# A helical minibinder against a bacterial 8-oxo-dGTP diphosphatase

How does a binder grip a surface with so little to hold? This site on a bacterial 8-oxo-dGTP diphosphatase is mostly helical and rich in alanine, with leucines, prolines and charged residues scattered through it. A 66-residue minibinder has to cover those small nonpolar side chains while accommodating their polar neighbours. All structures and outcomes here come from computation, and none is measured.

Target sequence: MVSDQSPVNVVAGVLWRAGRLLVTRRADDDPLGPVWEFPGGKVEPGETPARALARELREELGVDVEVGEELERIRHDYDHVSITLIVLRCPRFAGEPEGREGQALAWLRPDELADYRFPAADAQLLARLPALAVRWAAEGGV

Starting binder: SDEAEEIARGYARRLARRFTPEILSILRDYLERELRRARDGEGDEDSRVALIFLFYFFREDEERQD

The two are predicted to dock like this:
């Protein structure tokens, strides 16, 4: 019998403010150079993705987010682990994001994302962001 | 086509210059899934823009074959 890989659920939040997306970079621990990511973390047992994201963003950034629509749910199968990435829109938040764990923050226009390194798992999200950004910009007048 | 498609074309070209073999593999799998979804009549507008991005992304990558 093939050993069962327990899937790991990971949430990531897309915080949108004034046409820009929040990304974070871990401190100088990466030997391959700076890698940016959308903030988030692992979903705990018994936790919904929305609750996990709110908890992670409060811990990492010190903000209370409103968790909106699920943008993406992608399973990535690697040699010994399956990861399901769940991306959630955060259209509003209270507080000013700070890197409480020493991470750097950047507010990037969607077209600037091409100039930054992201983990391979984010490739599908990056491919979708142009369409999302146009839609979200059109909503801004509401 | 609309504004999203135009942005996707330019965006795909810039991203293709920075992607690794692992990222290319992931995007090939994504392309195959979206093509299957479209063939099965299950694609939506977001799928259509994604396919435009992926088409231009892989066309740019193929032209660079170094």

Each variant makes one replacement in the working design, the best binder so far, and is compared with it.

## 1. D46L

Asp46, in the binder's third helix, forms a salt bridge with target Arg135. The D46L variant is predicted to bind far worse. No reliable pose emerges, and the likely reason is that leucine cannot pair with arginine's positive charge. Asp46 stays.

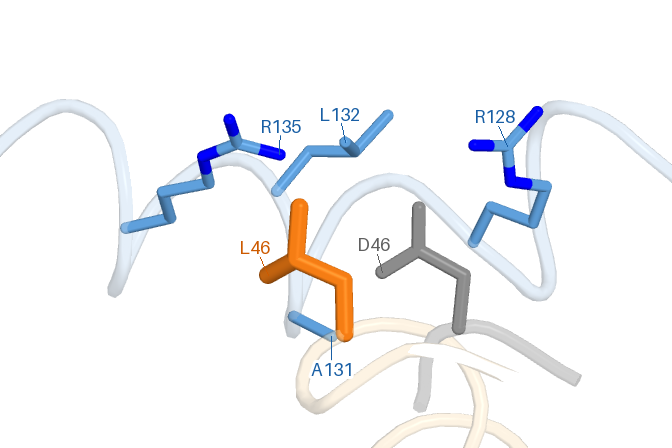
D46L near Arg128, Ala131, Leu132 and Arg135, with the old side chain gray, the new one orange and target residues blue. Here and below, any dashes link polar atoms that lie close in one sampled model; the description keeps to bonds found in a majority of the models.

## 2. A4G

Ala4, early in the binder's first helix, rests against target Val134. If A4G were made, predicted binding would be severely compromised. The complex has no dependable placement. Glycine removes the contacting methyl group and tends to loosen helices, and either effect could contribute.

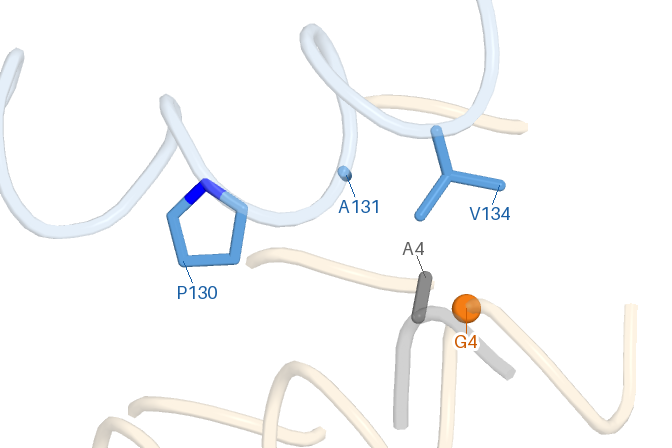
A4G beside target Pro130, Ala131 and Val134.

## 3. E22L

Glu22, in the binder's second helix, lies against target Ala120. Make E22L, and predicted binding drops sharply. The binder's position becomes uncertain. Although leucine might seem a good partner for alanine, this spot probably needs glutamate's polar tip as well as its carbon stem.

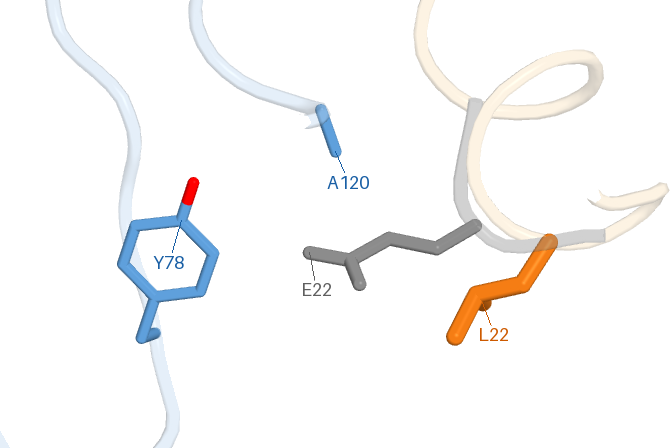
E22L laid onto the earlier design's pose, with target Tyr78 and Ala120.

## 4. F53E

Phe53, in the binder's third helix, covers target Ala127. F53E strongly disfavors modelled binding. No convincing arrangement is found, plausibly because a carboxylate is costly to bury against a methyl group and cannot replace the ring's nonpolar surface.

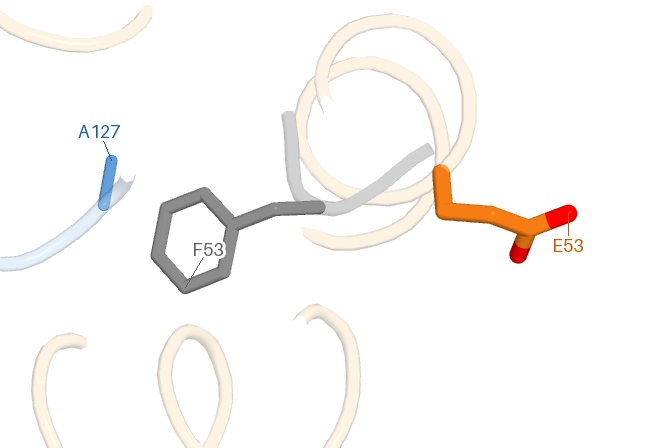
F53E laid onto the earlier design's pose, with target Ala127.

## 5. L15M

Leu15, in the binder's first helix, contacts target Ala114. The prediction for L15M is a probable wash. Methionine keeps that contact and also reaches target Leu126, suggesting that another nonpolar chain of similar size serves equally well. The working design keeps leucine.

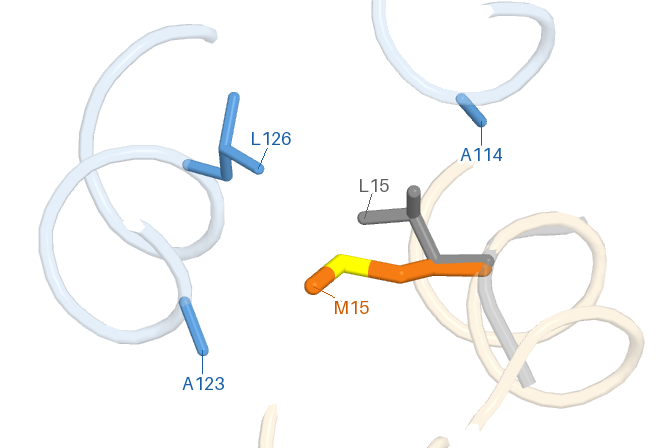
L15M among target Ala114, Ala123 and Leu126.

## 6. F19Q

Phe19 sits in the binder loop after the first helix and makes no lasting contact with the target. Placed in the working design, F19Q shifts predicted binding very favorably. Gln19 makes no lasting contact either, so the contacts do not explain the gain. A polar residue may simply suit this loop better. F19Q is carried forward.

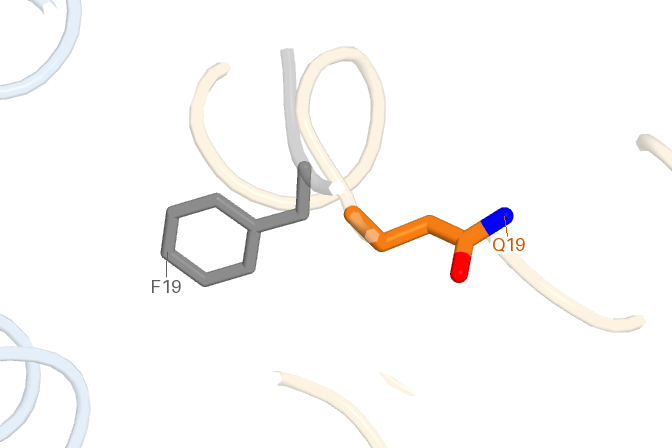
F19Q, with no target residue close enough to be drawn.

## 7. R18H

Arg18, in the binder's first helix, hydrogen-bonds to the backbone of target Ala114 and Asp115. The R18H variant is expected to bind about equally well. Histidine only grazes Ala114, and binder Ile23 loses its contact with target Ala123. The arginine's hydrogen bonds therefore seem dispensable, perhaps because water can replace them. With nothing gained, Arg18 stays.

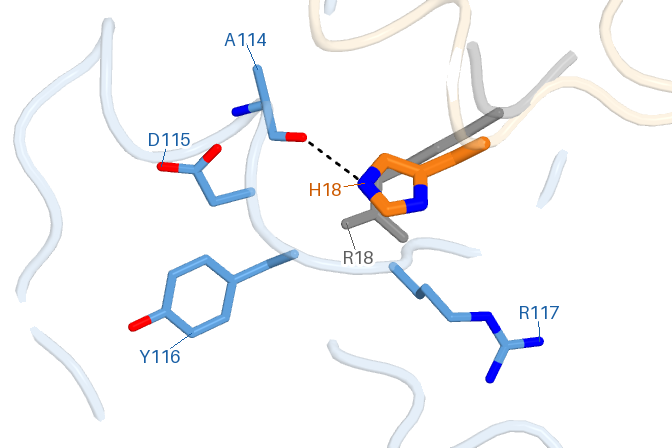
R18H beside target Ala114, Asp115, Tyr116 and Arg117.

## 8. F53L

Binder Phe53 still sits against target Ala127. With F53L, predicted binding would be badly compromised. Leucine just brushes target Ala127 and Pro130. New contacts from binder Arg18, Asp46 and Ala50 to target Asp115, Leu132 and Arg128, respectively, do not compensate. Nonpolar character alone appears insufficient without the phenyl ring's reach and shape.

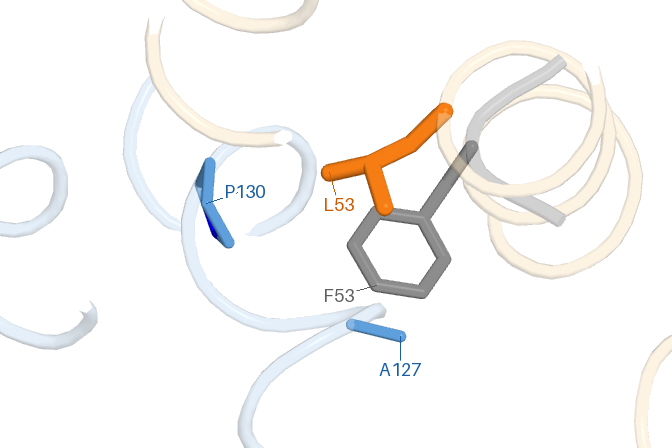
F53L near target Ala127 and Pro130.

## 9. I26N

Ile26, in the binder's second helix, nestles against target His76 and Ala120. Make I26N, and predicted binding goes down. Asparagine hydrogen-bonds to the Ala120 backbone but gives up His76, while binder Ile23 loses target Ala123. The polar bond probably does not repay the lost nonpolar packing.

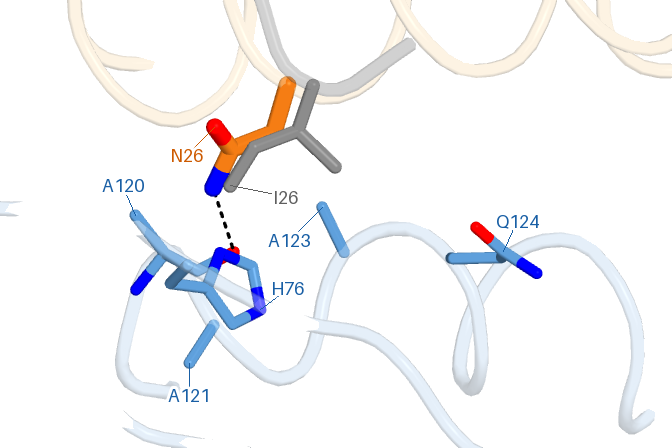
I26N with target His76, Ala120, Ala121, Ala123 and Gln124.

## 10. F53W

This replacement enlarges binder Phe53, the ring over target Ala127. F53W weighs heavily against binding in the model, and no trustworthy pose results. The indole may be too bulky for the space. Taken with glutamate and leucine, this suggests a close fit to phenylalanine, which stays.

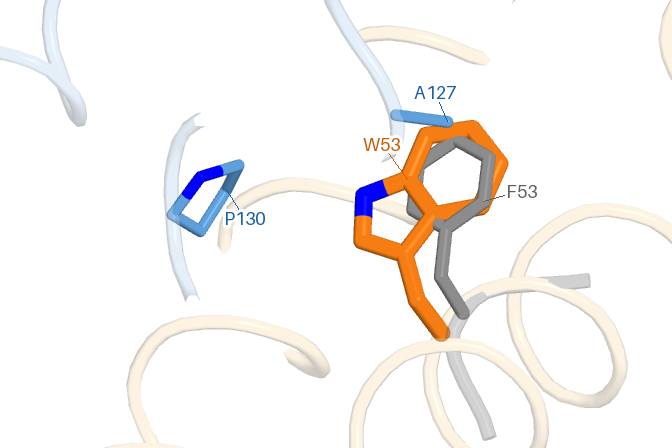
F53W near target Ala127 and Pro130.

## 11. V49A

Val49, in the binder's third helix, presses on target Ala131. For V49A, the prediction is a clear improvement. Alanine makes only a glancing contact with Ala131, so added packing here is not the explanation. It may relieve crowding, or help because it favors a helix more than β-branched valine does. V49A joins F19Q in the working design.

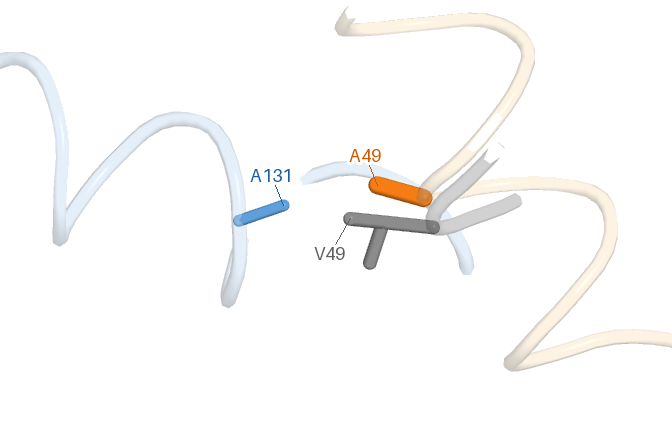
V49A facing target Ala131.

## 12. D46W

Binder Asp46 remains paired with target Arg135. In the working design, D46W shifts predicted binding steeply downward.

Tryptophan spreads over target Arg128, Leu132 and Arg135, and the contacts of the binder's first helix change. Its Glu3 and Ala4 meet target Val134, and its Ile7 meets target Pro130. Meanwhile, binder Tyr11 loses target Asp111 and its hydrogen bond to the Leu126 backbone, and binder Leu15 leaves target Ala114. As with leucine, a nonpolar side chain seems a poor substitute for the salt bridge.

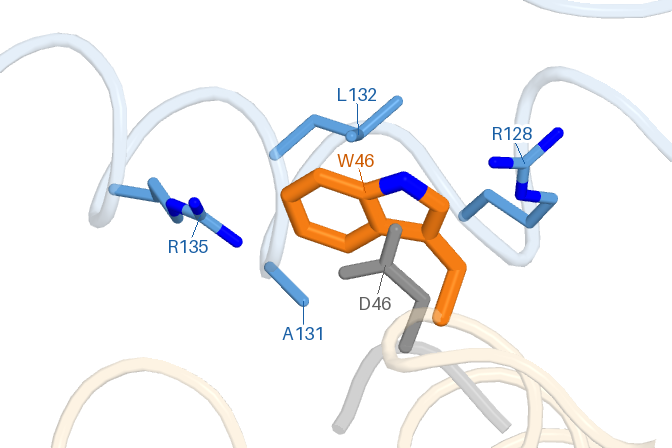
D46W with target Arg128, Ala131, Leu132 and Arg135.

## 13. Y30A

Tyr30, in the binder's second helix, lies across target Gln124 and Arg128. The Y30A variant is predicted to bind much more weakly. It settles into no clear pose, presumably because a methyl group cannot cover those long side chains as a ring does.

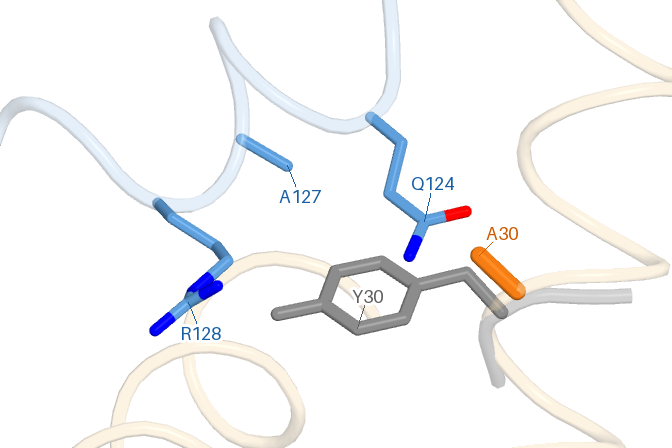
Y30A opposite target Gln124, Ala127 and Arg128.

## 14. Y30W

Here tryptophan replaces binder Tyr30, the partner of target Gln124 and Arg128. If Y30W were made, predicted binding would be compromised. The indole keeps those contacts and adds target Ala127. Binder Ile7 gains target Asp111 and Pro130, but binder Tyr11 trades those same residues and its Leu126 backbone hydrogen bond for Ala127. The larger ring seems to preserve local packing while disturbing the first helix's fit.

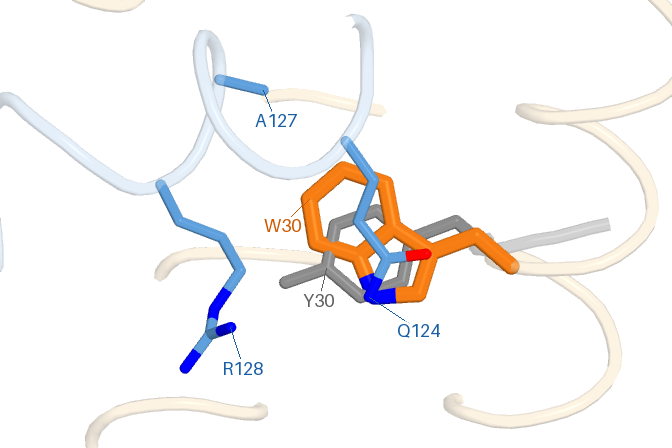
Y30W against target Gln124, Ala127 and Arg128.

## 15. L27A

Leu27, in the binder's second helix, covers target Ala123. Make L27A, and computed binding falls a long way. Alanine holds no stable contact and the binder shifts. Its Arg14 stops packing against target Ala114, and its Leu15 loses target Ala114 and Leu126. Leucine's bulk probably helps seat the neighbouring helix as well as its own.

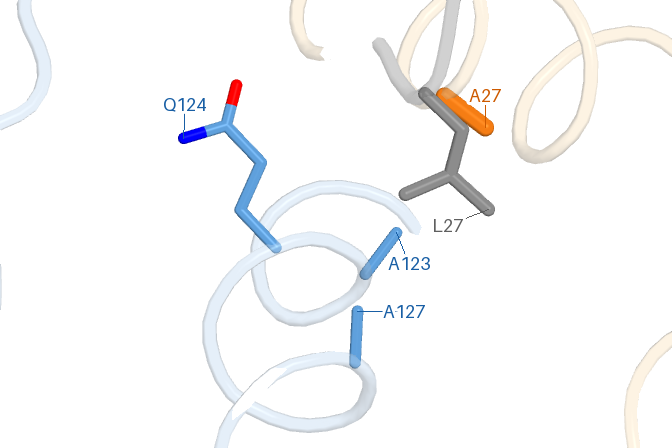
L27A opposite target Ala123, Gln124 and Ala127.

## 16. Y30K

Lysine takes the place of binder Tyr30, which rests on target Gln124 and Arg128. Y30K strongly disfavors predicted binding and leaves the pose unresolved. Like alanine, lysine lacks a flat ring, and its charge may also repel Arg128. Tyrosine stays.

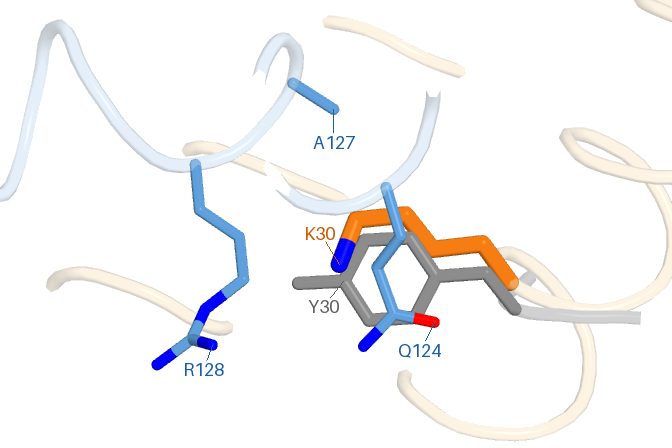
Y30K laid onto the earlier design's pose, with target Gln124, Ala127 and Arg128.

## 17. I26H

Binder Ile26 now touches target His76, Ala120 and Ala123. The modelled effect of I26H is a plain impairment. Histidine keeps His76 and Ala120 but exchanges Ala123 for Ala121. Together with asparagine, this suggests that polar side chains suit the alanine patch less well than isoleucine does.

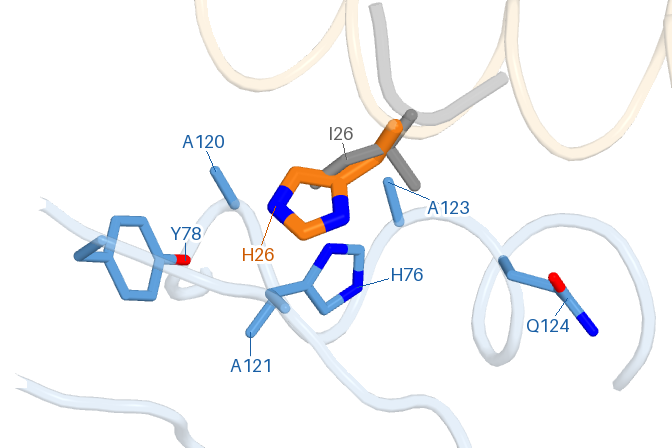
I26H among target His76, Tyr78, Ala120, Ala121, Ala123 and Gln124.

## 18. L15E

Binder Leu15 now sits against target Ala114 and Leu126. Placed in the working design, L15E shifts predicted binding very unfavorably. No credible pose is obtained. Since methionine is tolerated, the likely problem is burying a charge against these nonpolar residues. Leucine stays.

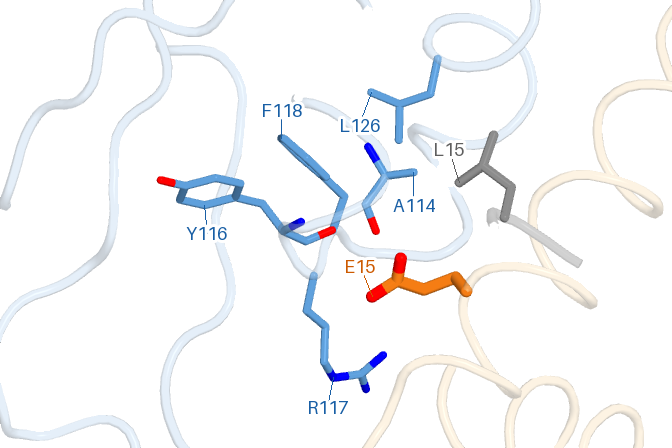
L15E near target Ala114, Tyr116, Arg117, Phe118 and Leu126.

## The final design

The best design carries F19Q and V49A. It is predicted to bind far better than the starting binder, and its interface is modelled with confidence.

Final binder: SDEAEEIARGYARRLARRQTPEILSILRDYLERELRRARDGEGDEDSRAALIFLFYFFREDEERQD

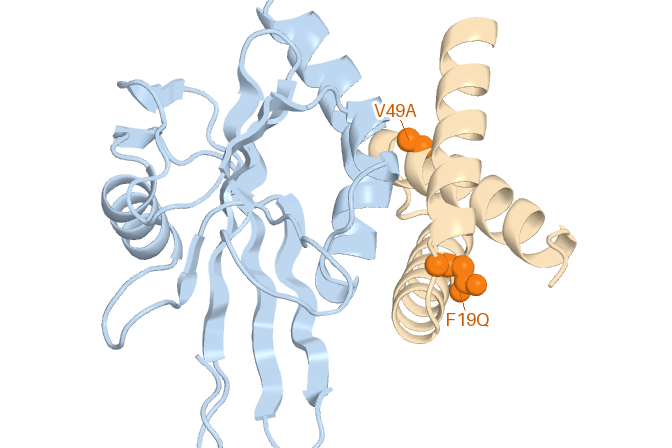
The final complex, with the target pale blue, the binder pale orange and side chains that differ from the start shown as orange spheres.

## What this target wants

The predictions favor well-fitted nonpolar side chains over the target's alanines. On the binder, that means leucine or methionine at 15 against Ala114, isoleucine at 26 against Ala120 and Ala123, leucine at 27 against Ala123, and phenylalanine at 53 against Ala127. Binder position 30 prefers tyrosine across target Gln124 and Arg128.

They also favor keeping the binder's Asp46, paired with target Arg135, and its Glu22, which hydrogen-bonds to target Tyr78 in the final model. Binder Tyr11, Arg14 and Arg33 make hydrogen bonds too, though no variant tests them. Binder position 18 accepts histidine as well as arginine, 49 does better with alanine than valine, and loop position 19 does much better with glutamine than phenylalanine.

In the binder, the predictions argue against charge at 15, 30 or 53, polar residues at 26, nonpolar replacements at 22 or 46, and glycine at 4. They also discourage shrinking 27, 30 or 53, or enlarging the aromatic rings to tryptophan. Here, fit appears to matter more than added contacts.